# Binding the acidic helix and glycine-rich loop of GDP-mannose pyrophosphatase

The surface covered here lies on GDP-mannose pyrophosphatase from an Acidobacteriota bacterium, an enzyme that hydrolyses the nucleotide sugar GDP-mannose. One side of the patch is strongly acidic: E83, E86 and E87 lie on a helix, with D69 and E70 on a nearby loop. L85 offers a greasy spot on the same helix, and K82 is a lone positive charge beside it. The other side is a loop running from R123 to G131, rich in glycine, with V129 as its main hydrophobic side chain and E132 just beyond.

Target sequence: MNDDAKKVFEGKHLLVLERDGWQFAERTKGKSAVVVLAVTGDDRILFVEQFRRPVNARVIDFPAGLVGDEEGHDDPAETAKKELLEETGYACDRVERLTSGPTSPGITSETVAFYAASGLEQRGSGGGVGGEDITVHRIPRNAVHDWLKRKNGEGVMIDVKVWAGLWWLKSV

The binder is a 72-residue minibinder. Its first helix lies along the glycine-rich loop, while its second faces the acidic helix and R123. The loop after the second helix places F49 near V129.

Starting binder sequence: SIREQAFARLMGELDELQDAVENGDSDRVVLGPKEYFEALLDRAARKGFITDEDIEELEERHEEILEMFAQQ

Computed backbone of the complex, before any changes:
Amino acid sequence: MNDDAKKVFEGKHLLVLERDGWQFAERTKGKSAVVVLAVTGDDRILFVEQFRRPVNARVIDFPAGLVGDEEGHDDPAETAKKELLEETGYACDRVERLTSGPTSPGITSETVAFYAASGLEQRGSGGGVGGEDITVHRIPRNAVHDWLKRKNGEGVMIDVKVWAGLWWLKSV
Amino acid sequence: SIREQAFARLMGELDELQDAVENGDSDRVVLGPKEYFEALLDRAARKGFITDEDIEELEERHEEILEMFAQQ
């Protein structure tokens, strides 16, 4: 990885590093992430909603997961398929990489890659496991903007990646 | 607890699979609960929500149900 960064702090899940006088955070495992843009056959976009401790709020995002957070799971495309199934209950035929970039480069080295999933088929109800309490939303494409505004008015935060992903879906 | 919730969720998926097998609903066994159960078990193990003993118990029951299906 990067050879010049020095560890300043190491916790169980999070590192603080310093590069050229700049401090930033990095995960101890799963240093990059994937996000899955998934549209059902009847043109509904899949979102997930869950409580996020760093912002102390429920947040709407696309299905997502960490790459390289366990042995043998370094392939971002396979991670995207796996996370989609686990979080939403939908399997897909294939995923296509769209773009990637940093999430908050002023404070973290985290990057995210966006994948489009196609050939969705439902295999279960979703929601994760072990009290993760993930709510799956299946929103008609043409209703997404109003739905997100309504959720935001109810106090649910919208991950900014959602707006970027909607741009890639070209029918927000 | 997280462990209890994860274990109960996984046992619930096995209940669904067993019901499909006992009712002769092979489409449910192959396409639905089987694939999804395997995904959820992997997630729970990967995230450390269940113990090694829990995993053994869940896998043993899963195998028993699949053997029941194979004998039909």
């Amino acid at each position: 990885m990067n050879d010049d960064a020095k560890k300043v702090f190491e916790g169980k899940h999070l590192l603080v590093l310093e590069r050229d006088g700049w401090q930033f955070a990095e995960r101890t495992k799963g240093k990059s992430a994937v996000v899955v843009l998934a549209v059902t056959g009847d043109d509904r976009i899949l979102f997930v909603e869950q409580f996020r401790r760093p912002v102390n709020a429920r947040v709407i995002d696309f299905p997502a997961g960490l790459v390289g957070d366990e042995e043998g799971h370094d392939d971002p495309a396979e991670t995207a398929k796996k996370e989609l199934l686990e979080e939403t209950g939908y399997a897909c035929d294939r995923v296509e990489r769209l773009t990637s970039g940093p999430t908050s480069p002023g404070i973290t080295s985290e990057t995210v890659a966006f994948y489009a999933a196609s050939g969705l088929e439902q295999r279960g109800s979703g929601g994760g496991v072990g009290g993760e309490d993930i709510t799956v939303h299946r929103i008609p494409r043409n209703a997404v903007h109003d739905w997100l505004k309504r959720k935001n008015g109810e106090g649910v935060m919208i991950d900014v990646k959602v707006w970027a992903g909607l741009w890639w879906l070209k029918s927000v | 607890s997280i462990r209890e919730q994860a274990f109960a969720r996984l046992m619930g998926e096995l209940d669904e699979l067993q019901d499909a097998v006992e009712n002769g609903d092979s489409d449910r066994v192959v396409l639905g609960p089987k694939e999804y159960f395997e995904a959820l078990l992997d997630r729970a193990a990967r995230k450390g929500f269940i113990t090694d003993e829990d995993i053994e118990e869940l896998e043993e029951r899963h195998e028993e149900i699949l053997e029941m299906f194979a004998q039909q």

The structures are models, and whether each change strengthened, weakened or preserved binding was likewise computed, not measured.

## 1. L40N and F49I

This variant carried two substitutions. L40, on the second helix, made only slight contact with target E86, G128 and V129. F49, in the loop after that helix, lay against V129, G130 and E132.

Predicted affinity fell sharply, and the working design stayed as it was. The complex was not modelled with confidence, so the new contacts cannot be described. Both changes removed hydrophobic or aromatic character near V129, which may have contributed, but the pair does not show which one mattered more.

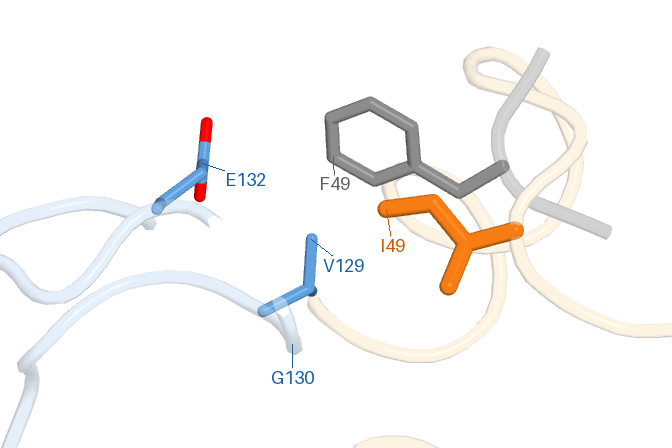
Close-up of F49I, with the old side chain in gray, the new one in orange and target residues V129, G130 and E132 in blue. In every panel, a dashed line is a polar contact in that particular model; a bond that most other predictions lack is treated as absent in the text.

## 2. I2L

I2 sits at the start of the first helix, where it rested on target G130. The substitution exchanged it for leucine, a side chain of the same size and greasiness but different shape.

Predicted affinity held steady, and isoleucine was kept. L2 made only a light contact with G131. Binder L40 gained contact with V129 while R9 lost its own. The likely reason for the small effect is that one aliphatic side chain replaced another of equal size.

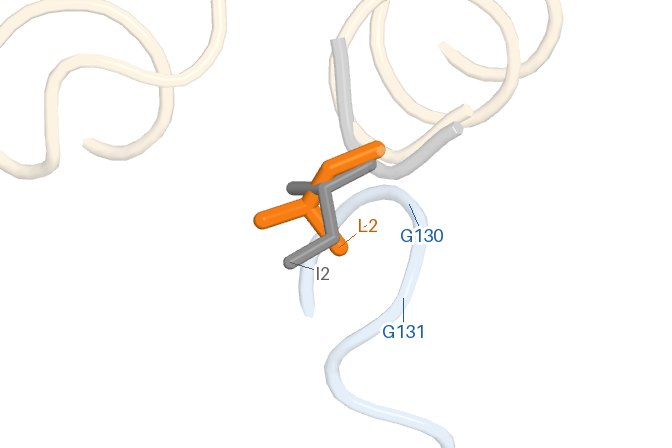
Close-up of I2L beside target residues G130 and G131.

## 3. E35Y

E35, on the second helix, formed a salt bridge with target R123 and also touched L85. Tyrosine gave up the negative charge for an aromatic ring.

Predicted affinity was essentially unchanged, so E35 stayed in the working design. Y35 only grazed R123. Elsewhere, binder Y36 gained contact with E86 and a hydrogen bond to its backbone, and L40 met G128. These gains may have offset the lost salt bridge.

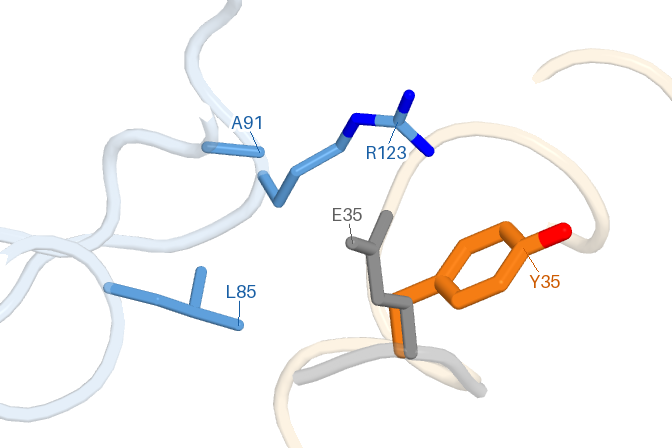
Close-up of E35Y near target residues L85, A91 and R123.

## 4. R43Q and R46H

Both substitutions fell on the second helix, facing the target's acidic side. R43 formed salt bridges with E83, E86, E87 and E132 and lay against V129. R46 formed salt bridges with E70, E83 and E86, although it also sat near the like charge of K82.

Predicted affinity dropped by a large margin, and both arginines were retained. No reliable model of the new contacts emerged. Glutamine is neutral and histidine is at most weakly charged near neutral pH, so the loss of positive charge opposite so many acids is a plausible cause. The two contributions cannot be separated here.

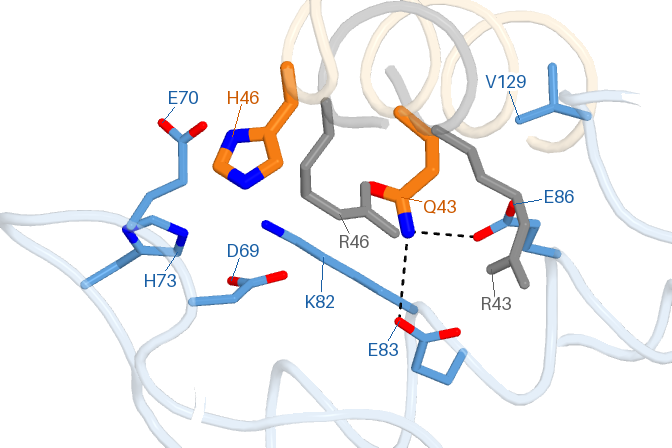
Close-up of R43Q and R46H, with target residues D69, E70, H73, K82, E83, E86 and V129.

## 5. R43T

Here R43 changed alone. In the working design it still bridged the four glutamates E83, E86, E87 and E132, with its side chain also lying against V129.

Predicted affinity fell, and R43 remained. T43 kept contact with E86 and V129 and made a hydrogen bond to E86, but it had no charge with which to form salt bridges. That loss is the likeliest reason for the decline. Several neighbouring contacts also went, including the one between binder A39 and target L85.

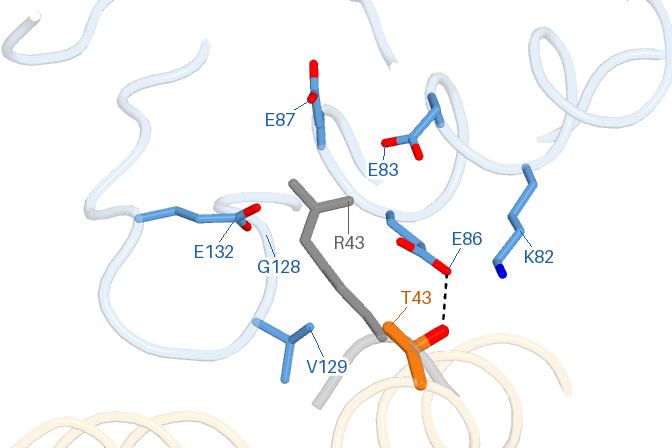
Close-up of R43T among target residues K82, E83, E86, E87, G128, V129 and E132.

## 6. A39V

A39 lies on the face of the second helix that meets target L85. Valine is also hydrophobic, but bulkier.

The variant's predicted affinity was lower, and alanine was kept. V39 still touched L85 and added contact with E86. Yet binder E35 lost its salt bridge with R123, and the backbone hydrogen bond from L31 to R123 also disappeared. The extra bulk may have disturbed this neighbourhood, costing more than its added contact returned.

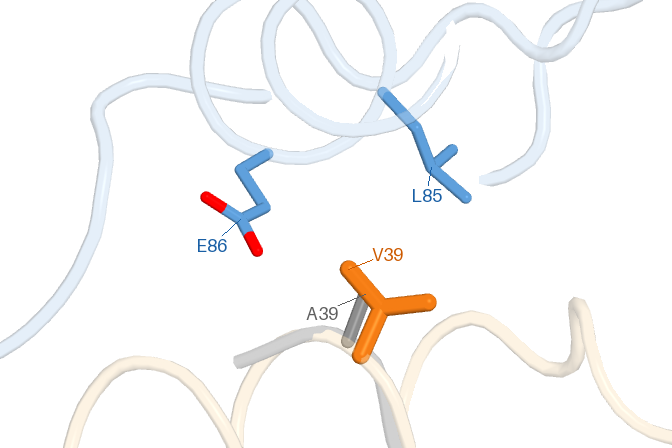
Close-up of A39V against target residues L85 and E86.

## 7. R46M and K47L

Two neighbouring positive residues became hydrophobic. R46 held salt bridges with E70, E83 and E86, while K47 lay against E132.

Predicted affinity decreased, and neither substitution was adopted. M46 still touched E70 and L47 still touched E132, so contact survived at both positions while the charge did not. An uncharged side chain is a poorer partner for acids, which probably explains at least part of the result. The shares of the two changes remain unknown.

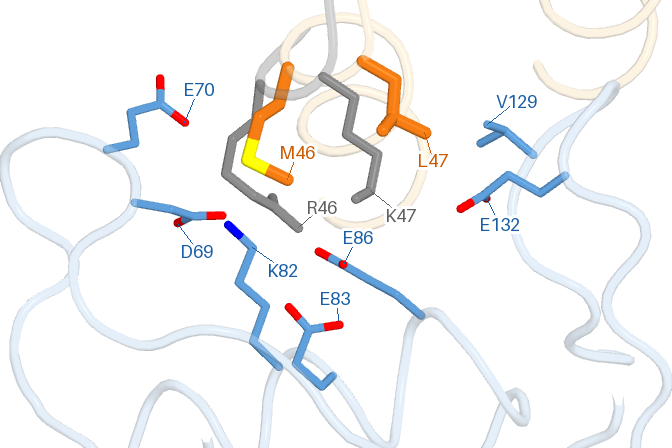
Close-up of R46M and K47L, with target residues D69, E70, K82, E83, E86, V129 and E132.

## 8. L31Y

L31, near the start of the second helix, reached target R123 through a hydrogen bond from its own backbone, not its side chain. The substitution put a large aromatic side chain there.

Predicted affinity neither rose nor fell appreciably, and leucine stayed. Y31 lay against R123, but the backbone hydrogen bond was gone. One contact with R123 seems to have been traded for another of similar worth.

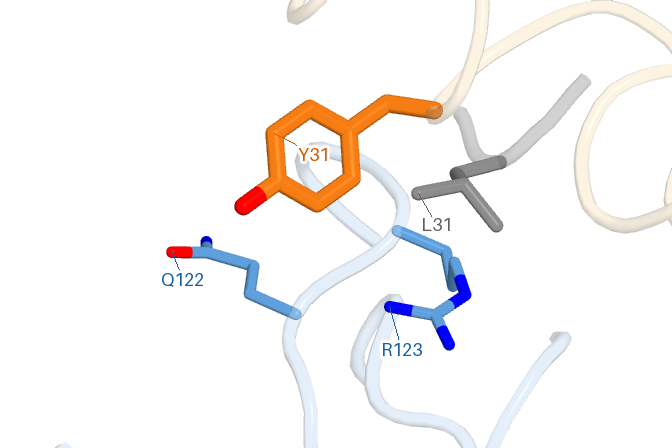
Close-up of L31Y beside target residues Q122 and R123.

## 9. D42S

D42, on the second helix, formed a salt bridge with target K82 but also sat close to the like charge of E86. Serine is smaller and neutral.

Predicted affinity rose, and D42S was carried forward into the working design. S42 itself made no lasting contact with the target. Binder R46 gained a salt bridge with D69, while L31 lost its backbone hydrogen bond to R123. Removing a negative charge from beside an acidic surface is the probable benefit, apparently outweighing the lost partnership with K82.

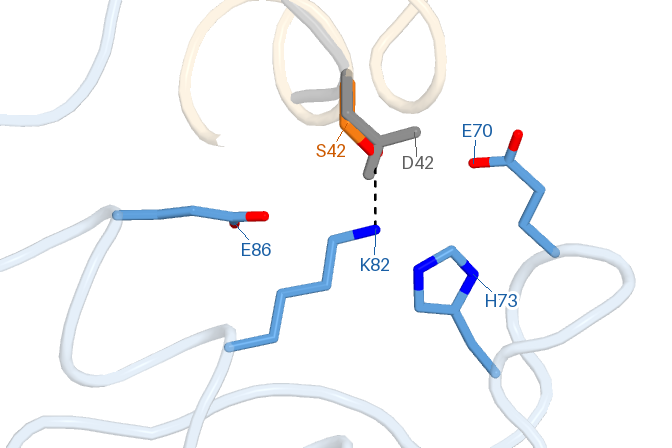
Close-up of D42S near target residues E70, H73, K82 and E86.

## 10. R46F

With S42 in place, R46 formed salt bridges with D69, E70, E83 and E86. This variant changed it alone, to phenylalanine.

Predicted affinity fell, and R46 was kept. F46 lay against D69 and E70, so it still reached the acidic loop, but every salt bridge from this position was lost. A hydrophobic ring cannot replace a positive charge among carboxylates, the simplest reading of the result.

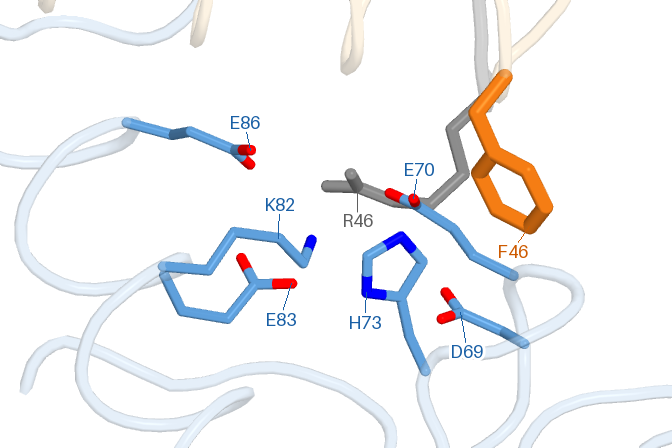
Close-up of R46F, with target residues D69, E70, H73, K82, E83 and E86.

## 11. P33K and T51I

P33, near the start of the second helix, made only marginal contact with target R123. T51, in the loop following that helix, had no lasting contact with the target.

Predicted affinity improved, and both substitutions joined S42 in the working design. Neither K33 nor I51 settled against the target. The one recorded difference elsewhere was that binder R46 no longer sat close to K82. The contacts do not adequately explain the gain, nor do they show which substitution supplied it.

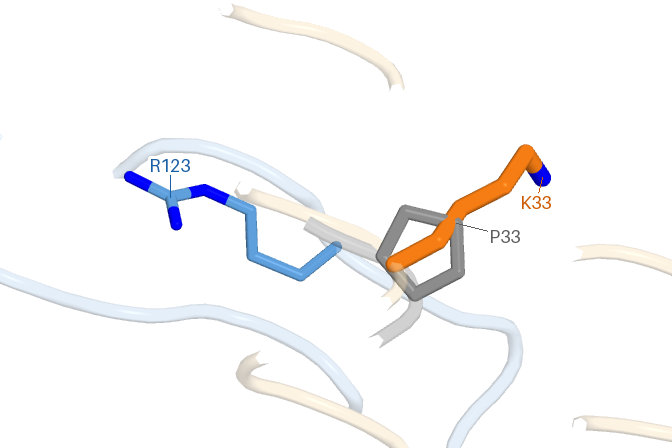
Close-up of P33K near target residue R123.

## 12. Y36S and F49Y

Y36, on the second helix, lay against L85, G89, R123 and G124, and its side chain made a hydrogen bond to the backbone of G126. F49, in the loop, covered V129, G130 and E132. Serine removed a large aromatic side chain, whereas tyrosine added a hydroxyl to one.

Predicted affinity declined, and both original residues stayed. S36 kept only its contact with R123. Y49 preserved all of F49's contacts and added a hydrogen bond to E132. The contact losses therefore point towards Y36S as the costly change, though the paired test does not prove it.

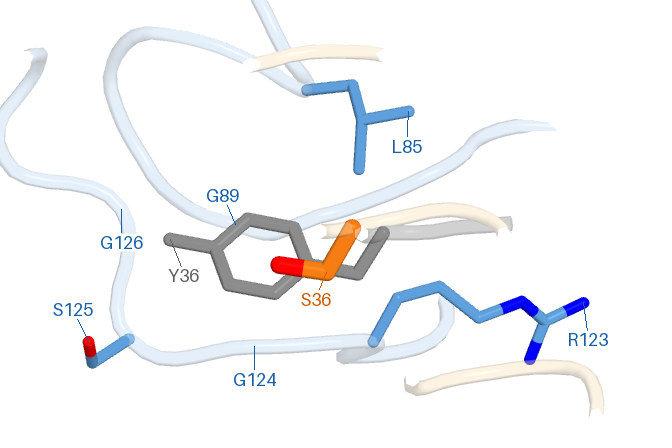
Close-up of Y36S, with target residues L85, G89, R123, G124, S125 and G126.

## 13. R9H

R9 faces the glycine-rich loop from the first helix. Its side chain made hydrogen bonds to S125 and to the backbone of G126 and G128, and it also touched V129. Histidine is shorter and aromatic.

Predicted affinity rose, and R9H was carried forward. H9 lay against V129 and G130, with a side-chain hydrogen bond to the backbone of G130. Nearby, Q5 shifted its contact from G130 to G131, L40 gained V129, and F49 lost G130. A compact aromatic side chain may suit this loop better than a long charged one, but since several hydrogen bonds were lost, that explanation is tentative.

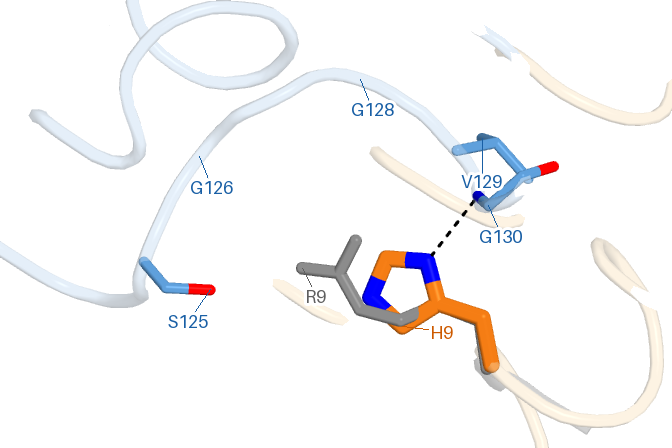
Close-up of R9H along target residues S125, G126, G128, V129 and G130.

## 14. I2L

The same substitution was examined again, now with H9 present. I2 had moved from G130 to G131.

Predicted affinity was level with that of the working design, which kept isoleucine. L2 touched G131 just as I2 had. The similar size and hydrophobicity of the two side chains again offer a sufficient explanation.

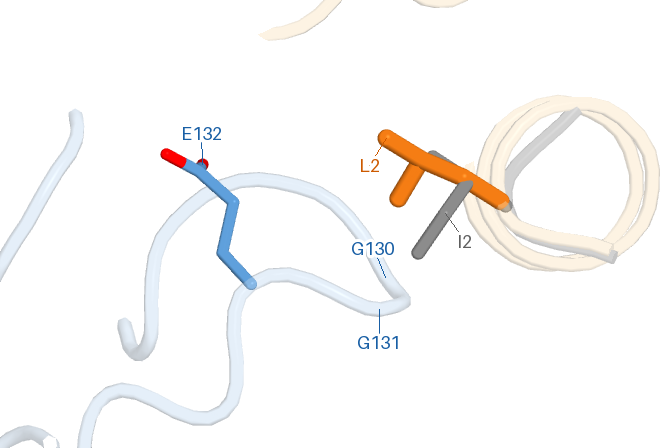
Close-up of I2L, with target residues G130, G131 and E132.

## 15. Q5E and E35W

Q5, on the first helix, lay against G131. E35, on the second, touched L85 and held its salt bridge with R123. The variant made the first position negative and replaced the second with a large neutral aromatic.

Predicted affinity fell, and neither change was retained. E5 still met G131, while W35 made only faint contact with L85 and R123. Loss of the salt bridge may have contributed, but the combination leaves the cause unresolved, particularly as E35Y had cost nothing noticeable.

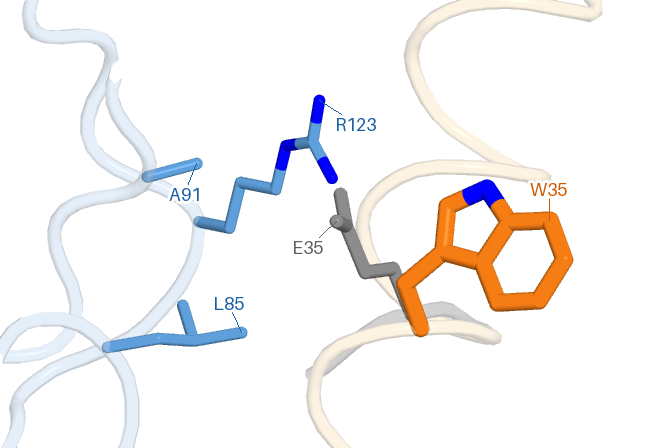
Close-up of E35W near target residues L85, A91 and R123.

## The resulting design

The best design was the one carrying R9H, P33K, D42S and T51I. Its predicted affinity was far higher than that of the starting binder, and its interface was modelled with confidence.

Final binder sequence: SIREQAFAHLMGELDELQDAVENGDSDRVVLGKKEYFEALLSRAARKGFIIDEDIEELEERHEEILEMFAQQ

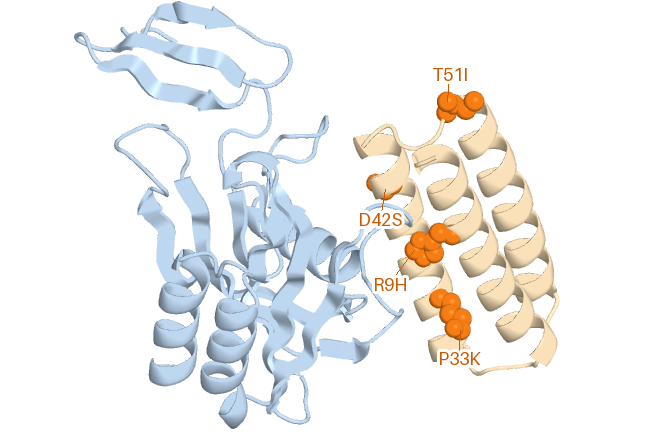
The whole final complex, with the target in pale blue, the binder in pale orange and the side chains that differ from the start shown as orange spheres.

## What this target wants from a binder

The predictions favor positive charge opposite the acidic side. R43 and R46 form the core of that interaction: R43T and R46F each lowered predicted affinity on their own, even though the new side chains still touched the target. Arginine is the best-supported choice at both positions. Position 42 favors a small neutral residue over aspartate, so negative charge is best avoided there.

Around L85 and R123, Y36 supplies broad aromatic contact and a hydrogen bond to the target backbone. Keeping it looks prudent, although its replacement was tested only alongside F49Y. A39 should stay small, since valine was predicted to be worse. Position 35 is less settled: glutamate forms a salt bridge with R123, but tyrosine was predicted to do equally well, and tryptophan was tested only together with Q5E. Position 31 accepts either leucine or tyrosine.

Along the glycine-rich loop, histidine at position 9 is favored over arginine, and position 2 tolerates either isoleucine or leucine. L40 and F49 offer hydrophobic contact near V129. Losing both of their original side chains together was predicted to be very damaging, but their separate importance is unknown. The P33K and T51I pair is worth keeping as a unit, without assuming that either residue binds the target directly.